Q: The target is a DUF4258 domain-containing protein from Negativicutes, possibly just one domain of it.

Target sequence: MYWTEHVGKRLIKRSISPDEVIQVLLHGQIIEHYEDDYPFPSCLSFSMIGTRPLHVVCSIGNGQLFIITAYEPDPTEWDTTFTKRRKEGGLS

Starting nanobody, numbered sequentially along the chain: QVQLQESGGGLVQAGGSLRLSCAASERTDSIYAMGWFRQAPGREREFLAQIDWSGGITYYAESVKDRTTISRDNAKNTVYLEMNNLNADDTGIYFCAASDTMILSRKGLKTYWGQGTQVTVSS

Modelled complex:
């Protein structure tokens, strides 16, 4: 499992620990797939960590798992289950 | 918000070369990867090449890797695409893309797009 220094700084700022990321990847649910992402396909995983919803985006390429980003989903963008996007009009 | 401006498009003879530039506005520390796509009429955008900002790691679409080079100038916040041995199938609009992650995505993660520059290859 790999992430860049850039991702690591971002996770610290968001108060998301490596252990929480690992829990989402091991026990969470893949809720979206991005087969056309470059340079490698990626997916979005979701889990509750206690009362806290977390999203983790990861990608697999060249035999490695990359952590692309992680965040608490914004309730204005995601439904109450945190697994479905509210209306597509936010595609930019 | 990142804004991208492509330049260098135009009419090129078959067998010739193109060199495109894409300048990013401010906020270079919000950009981790930049790349190039193209779109022929009636087709979907096609990935060409990508370079990450921090390490100079490059990725190329298999179909163009033998004749394509992506490079960057960090001082100018600019990436370049050079493609040689052009043919009619290379005609299309060439788009610059940027992301604050290593992933350029048409659907999922937020990706910034330029307005595109037209390249037309004549016989």
């Amino acid at each position: 499992m790999y992430w860049t220094e850039h991702v690591g700084k971002r996770l610290i700022k968001r108060s998301i620990s490596p252990d929480e990321v690992i829990q989402v990847l091991l026990h969470g649910q893949i809720i979206e797939h991005y087969e056309d992402d470059y340079p490698f396909p990626s997916c979005l995983s979701f889990s509750m960590i206690g009362t806290r919803p977390l999203h983790v985006v990861c990608s697999i390429g060249n035999g490695q798992l990359f952590i692309i980003t992680a965040y608490e989903p914004d309730p204005t963008e995601w439904d109450t289950t945190f697994t479905k996007r509210r209306k597509e009009g936010g595609l930019s | 918000q990142v804004q991208l401006q492509e330049s260098g498009g135009g009419l090129v003879q078959a067998g010739g070369s193109l060199r495109l530039s894409c300048a990013a506005s401010e906020r270079t520390d919000s950009i981790y990867a930049m790349g190039w796509f193209r779109q022929a009429p009636g087709r979907e955008r096609e990935f060409l090449a990508q370079i990450d900002w921090s390490g100079g790691i490059t990725y190329y679409a298999e179909s163009v890797k033998d004749r394509t080079t992506i490079s960057r100038d960090n001082a100018k916040n600019t990436v370049y695409l050079e493609m040689n041995n052009l043919n009619a199938d290379d005609t299309g609009i060439y788009f610059c893309a940027a992301s604050d992650t290593m992933i350029l995505s048409r659907k999922g993660l937020k990706t910034y797009w330029g307005q595109g520059t037209q390249v037309t290859v004549s016989s």

A: Every structure and every effect on binding described here comes from computation, not experiment.

Q: What do the nanobody edits M102->F and K107->A, both in CDR3, do to predicted binding?

A: They weaken it greatly, leaving no reliable pose. M102 lies against the target's P39, F40, F66 and I68, while K107 only grazes its L91. A rigid ring may fit that hydrophobic patch less well than flexible methionine, but either edit could be responsible.

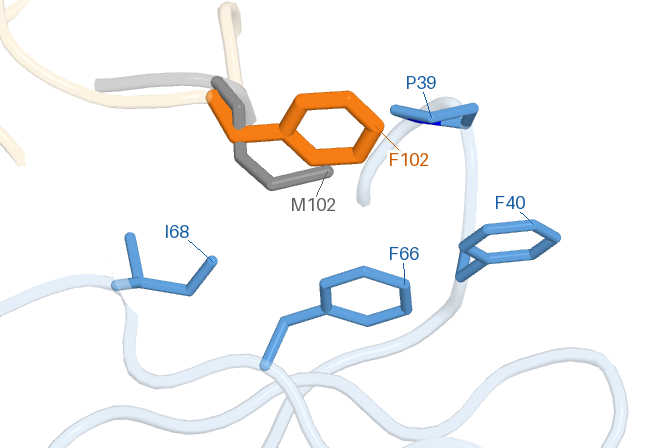
M102->F beside the target's P39, F40, F66 and I68, with the old side chain gray, the new one orange and target residues blue. These views use one predicted model apiece and draw its polar contacts as dashes; only those that persist from model to model count as bonds in the text.

Q: Does pairing K107->A with K110->L leave predicted binding unchanged?

A: No, it falls sharply, and the placement becomes uncertain. Neither lysine has a firm hold on the target in the parent sequence, so lost contacts don't explain this.

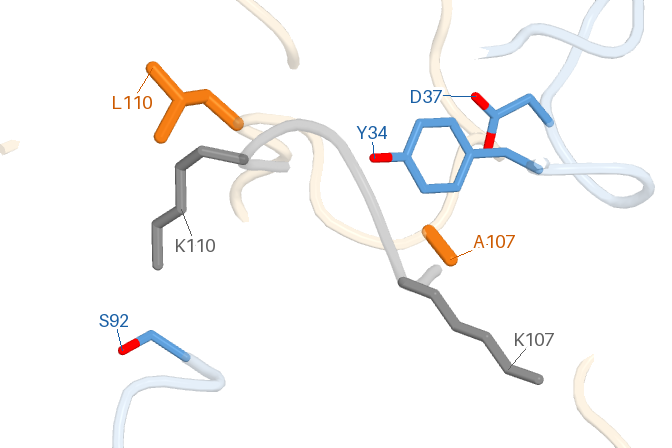
K107->A and K110->L, overlaid on the parent's pose near the target's Y34, D37 and S92.

Q: Does the L109->V variant, also in CDR3, lose predicted affinity?

A: Yes, it does. Valine still meets the target's V57, and the binder's K107 picks up target Y34, but M102 slips off target P39 and F40. The shorter side chain may shift how the loop sits.

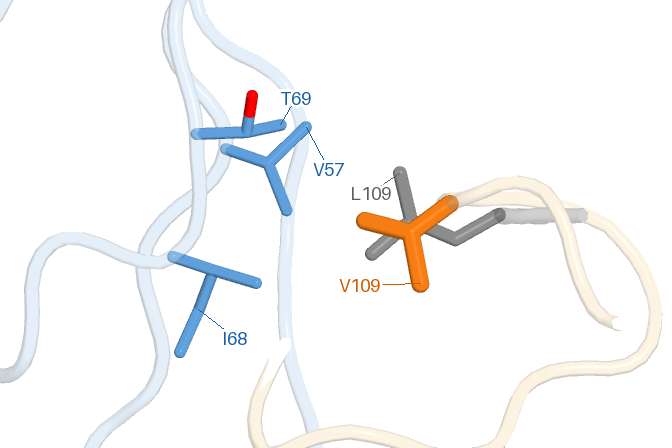
L109->V with the target's V57, I68 and T69.

Q: What do I103->Q and L109->S do to modelled binding?

A: They weaken it severely, with no dependable pose. In the parent, CDR3's I103 rests on the target's D37 and I68, and L109 on its V57. Making both polar probably removes useful hydrophobic packing.

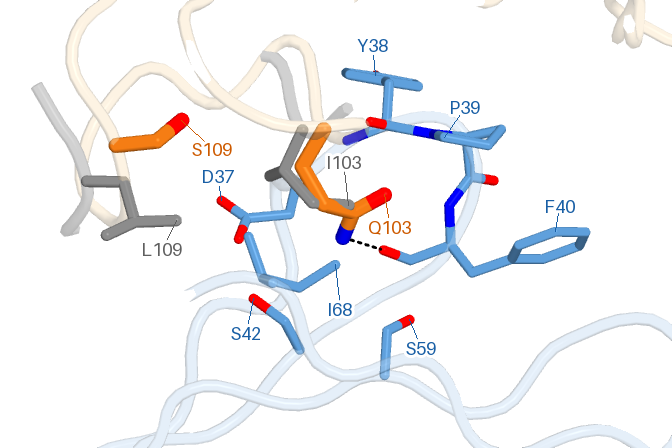
I103->Q and L109->S amid target residues including D37, S59 and I68.

Q: Do Y32->G and M102->A leave predicted binding unchanged?

A: No, it drops steeply, and no convincing complex forms. CDR1's Y32 covers the target's T4 and H6, and M102 fills the patch around target F66. Glycine and alanine are presumably too small for these jobs, though their effects can't be separated.

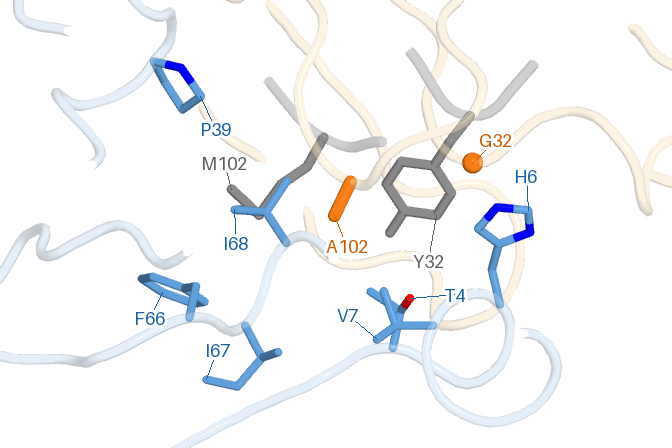
Y32->G and M102->A near target residues including T4, H6, F66 and I68.

Q: Does the variant with R106->Q and L109->T lose predicted affinity?

A: No, it gains a great deal and becomes the parent sequence. CDR3's R106 gives up a salt bridge with the target's D36, and the glutamine just brushes target D37. T109 keeps leucine's contact with target V57. The bridge appears dispensable, but the contacts neither explain the gain nor assign it to one edit.

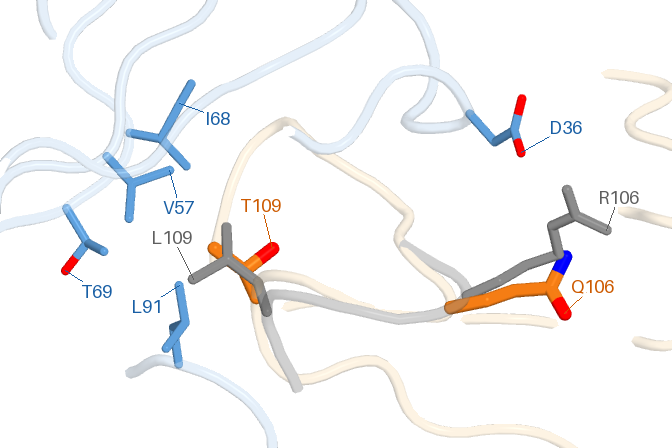
R106->Q and L109->T with the target's D36, V57, I68, T69 and L91.

Q: What do D100->E and T109->S do to predicted binding?

A: They weaken it greatly. In CDR3, E100 retains aspartate's salt bridge to the target's R10 and backbone hydrogen bond to its H6. Serine, lacking threonine's methyl group, lets go of target V57. That suggests position 109 needs some nonpolar bulk, though the longer acid may also cost something.

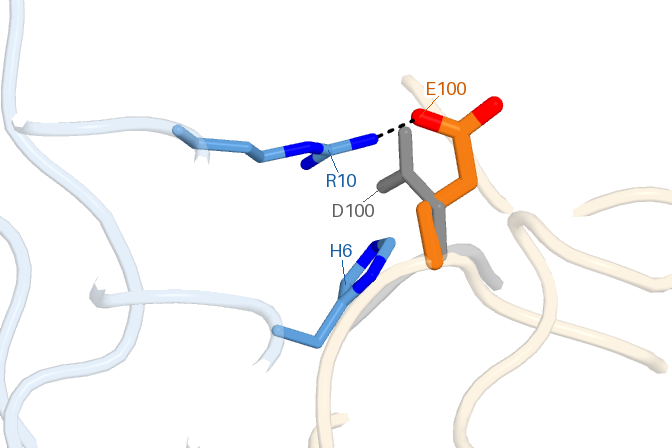
D100->E with the target's H6 and R10.

Q: Does M102->Y leave modelled binding unchanged?

A: No, it plunges, and the pose is no longer trustworthy. This time the edit at 102 stands alone. The pocket formed by the target's P39, F40, F66 and I68 seems to suit a slim, flexible chain better than a bulky ring with a hydroxyl.

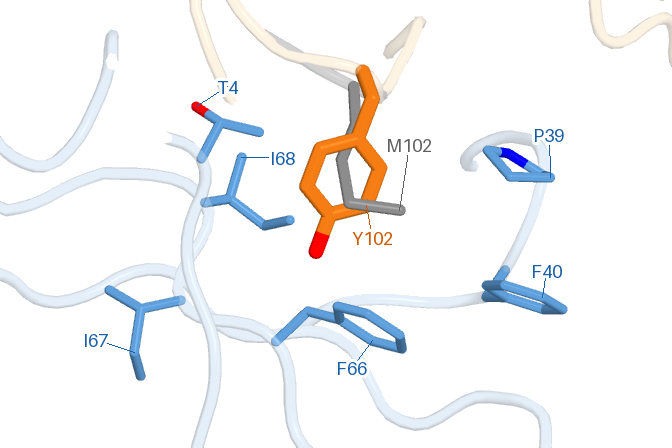
M102->Y among target residues including P39, F40, F66 and I68.

Q: Does the Y59->F variant, in CDR2, lose predicted affinity?

A: Yes, a lot. Either ring lies on the target's P39 and F40, although the binder's M102 now loses target P39. The hydroxyl appears to matter, for reasons the contacts leave unclear.

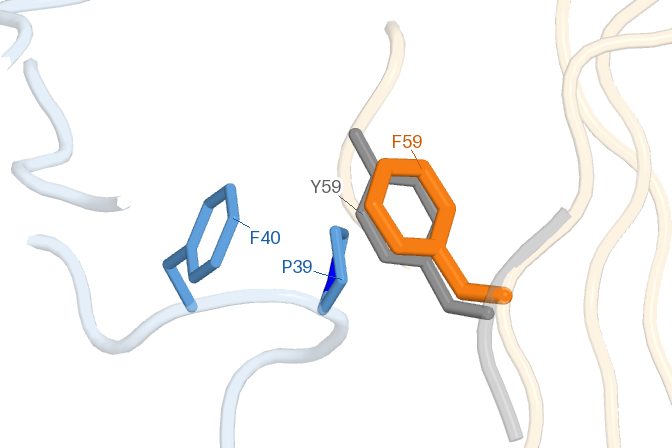
Y59->F against the target's P39 and F40.

Q: What does D29->Y in CDR1 do to predicted binding?

A: It weakens it. Aspartate only skims the target's H6, and tyrosine finds no lasting contact. The ring adds no packing, but the contacts offer no clear cause for the decline.

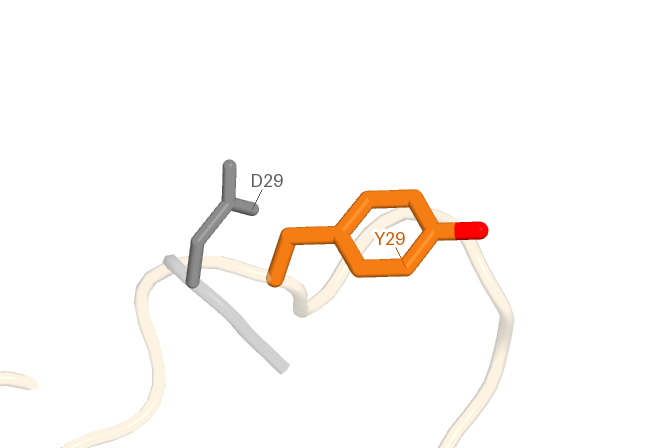
D29->Y, with no target residue near enough to draw.

Q: Does L104->W in CDR3 leave computed binding unchanged?

A: No, it goes far down. The backbone hydrogen bond to the target's Y38 survives, tryptophan adds packing there, and the binder's S30 gains a backbone hydrogen bond to target R10. However, the binder's Y59 and M102 both leave target P39, so the large ring may displace its neighbors.

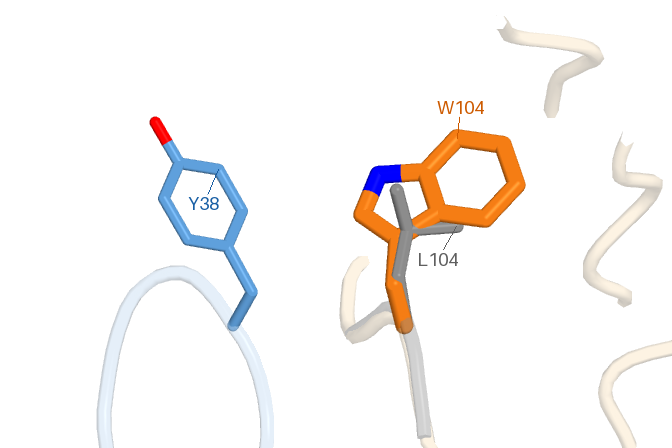
L104->W beside the target's Y38.

Q: Does the Q50->Y variant, in CDR2, lose predicted affinity?

A: No, it gains affinity, and the edit joins the parent sequence. Glutamine hardly reaches the target's Y38 and P39, whereas tyrosine settles on P39, even as the binder's M102 releases it. Aromatic rings pack well against proline, which plausibly explains the gain.

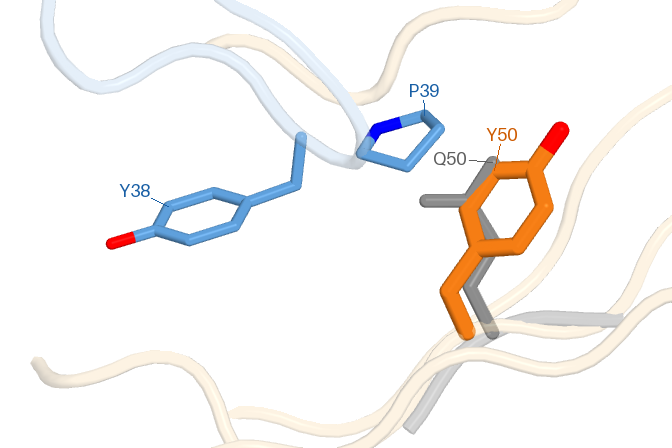
Q50->Y with the target's Y38 and P39.

Q: What do Y32->F and G108->D do to predicted binding?

A: They weaken it drastically, and no pose is credible. In the parent, Y32 rests on the target's T4, and CDR3's G108 makes a backbone hydrogen bond with target L91. A charged side chain could disrupt that close approach, but the pair doesn't isolate it.

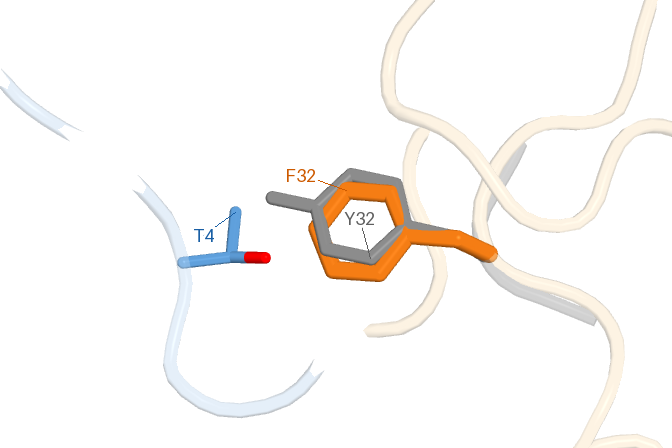
Y32->F, overlaid on the parent's pose by the target's T4.

Q: Do Y50->H and T101->I leave modelled binding unchanged?

A: No, it falls a long way. H50 still touches the target's P39, CDR3's I101 still touches its I68, and M102 regains P39. Yet binder I103 loses target S59, G108 loses its bond to target L91, and T109 loses target V57. One or both edits seem to unseat CDR3.

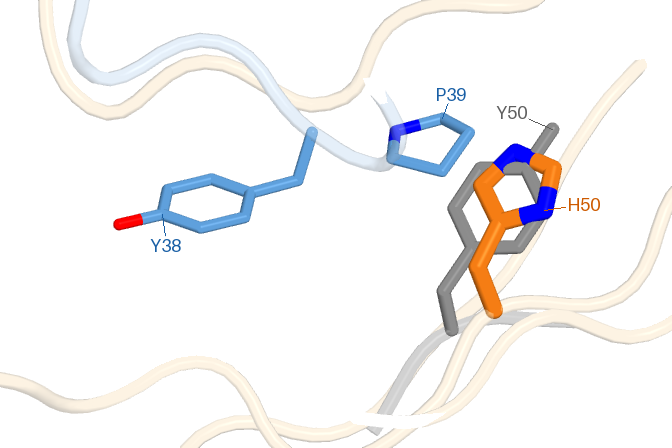
Y50->H with the target's Y38 and P39.

Q: Does the K107->T variant lose predicted affinity?

A: Yes, heavily. Lysine only brushes the target's Y34 and R85, and threonine brushes Y34. Such faint contacts don't account for the drop, although the earlier variants lacking this lysine also fared poorly.

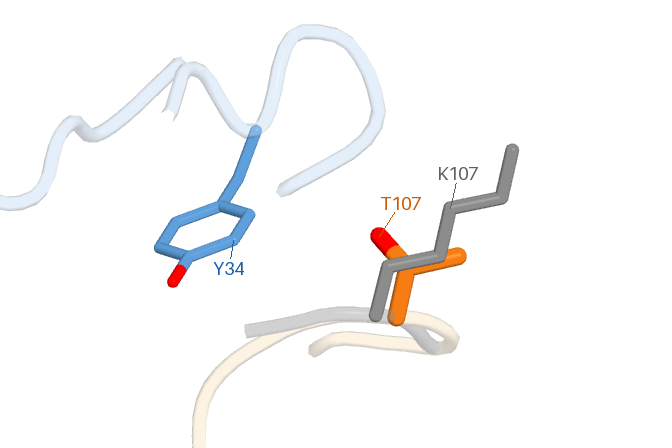
K107->T near the target's Y34.

Q: What does I103->S do to predicted binding?

A: It weakens it greatly. Isoleucine nestles against the target's D37, S59 and I68, while serine scarcely reaches its surroundings. The binder's M102 also loses target F40, and G108 and K110 lose their backbone bonds to target L91. Isoleucine's hydrophobic bulk probably anchors the loop.

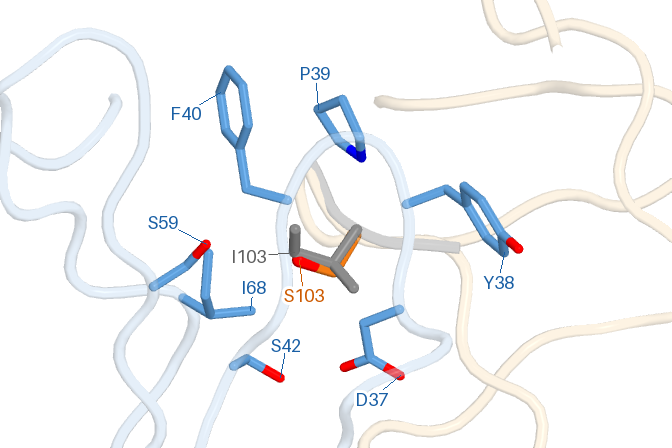
I103->S among target residues including D37, Y38, S59 and I68.

Q: Do Y59->L and L104->Q leave computed binding unchanged?

A: No, it declines sharply, with no reliable placement. The edits remove the ring lying on the target's P39 and F40 and put a polar side chain where the backbone bonds to target Y38. Either could hurt, though position 59 has already proved sensitive.

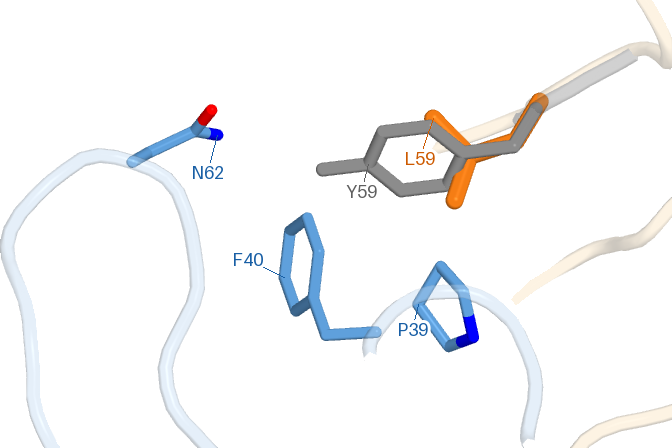
Y59->L, overlaid on the parent's pose near the target's P39, F40 and N62.

Q: Does the variant with Y32->F and T109->I lose predicted affinity?

A: No, it gains, and both edits enter the parent sequence. F32 stays on the target's T4, while I109 trades target V57 for I68, T69 and L91. That broader packing may be the benefit, though neither edit is tested alone. The result also points to G108->D as the likely problem in the earlier pair with Y32->F.

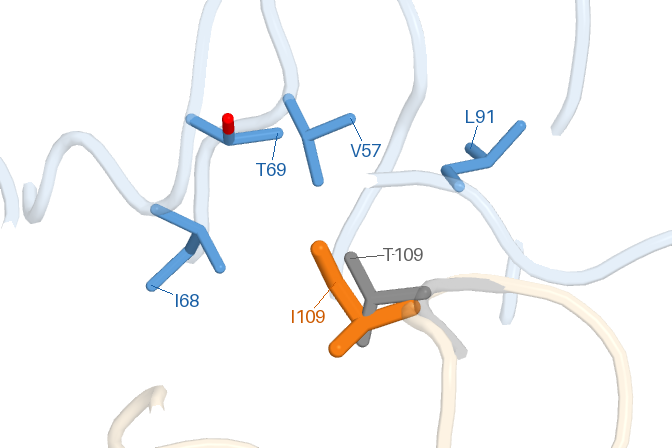
T109->I with the target's V57, I68, T69 and L91.

Q: What does L104->I do to predicted binding?

A: Nothing notable; binding holds about steady, and the parent keeps leucine. The hydrogen bond to the target's Y38 runs through the backbone, so a similarly sized hydrophobic side chain can preserve it.

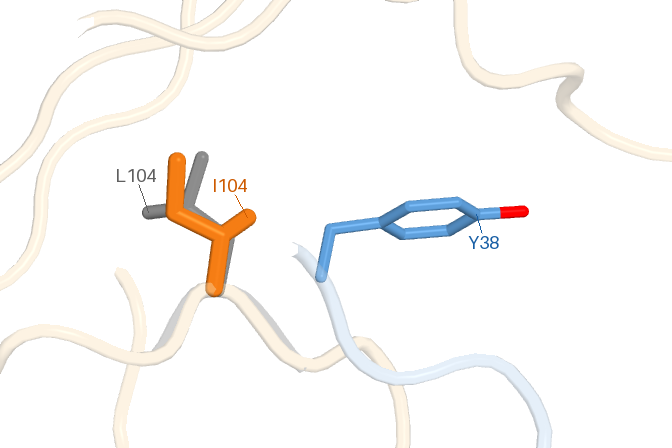
L104->I beside the target's Y38.

Q: Which design is best overall?

A: The one carrying Y32->F, Q50->Y, R106->Q and L109->I. It is predicted to bind far better than the start, with a confidently modelled interface.

Final sequence: QVQLQESGGGLVQAGGSLRLSCAASERTDSIFAMGWFRQAPGREREFLAYIDWSGGITYYAESVKDRTTISRDNAKNTVYLEMNNLNADDTGIYFCAASDTMILSQKGIKTYWGQGTQVTVSS

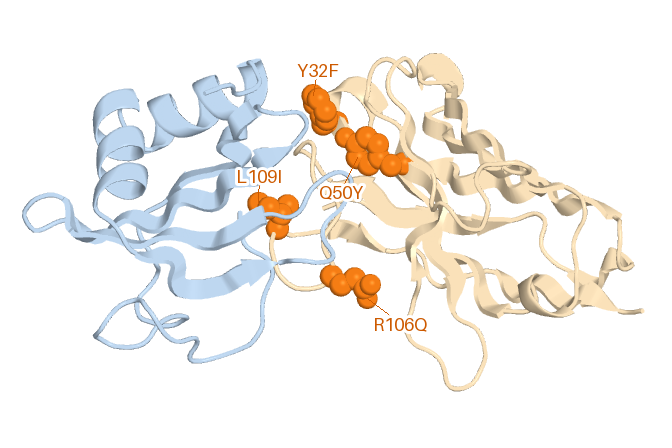
The final complex, with the target pale blue, the binder pale orange and side chains that differ from the start as orange spheres.

Q: What does this target want from a binder?

A: The predictions favor a CDR3 with well-fitted hydrophobic side chains: flexible M102 on the target's F40, F66 and I68, I103 on its D37, S59 and I68, and I109 on its I68, T69 and L91. Around these, binder D100 pairs with target R10, T101 rests on target I68, and S105 hydrogen-bonds to target D37. Backbone bonds link position 104, either leucine or isoleucine, to target Y38, and G108 and K110 to target L91.

Outside CDR3, they favor aromatic rings: tyrosines at 50 and 59 over the target's P39, framework F37 and F47 against its Y38, and F32 on its T4. The salt bridge from binder position 106 appears unnecessary.

They disfavor tyrosine at 29 or 102, tryptophan at 104, serine at 103, removing Y59's hydroxyl, and replacing K107 despite its faint contacts. Serine at 109 and aspartate at 108 also look unfavorable, though both appear only alongside other edits.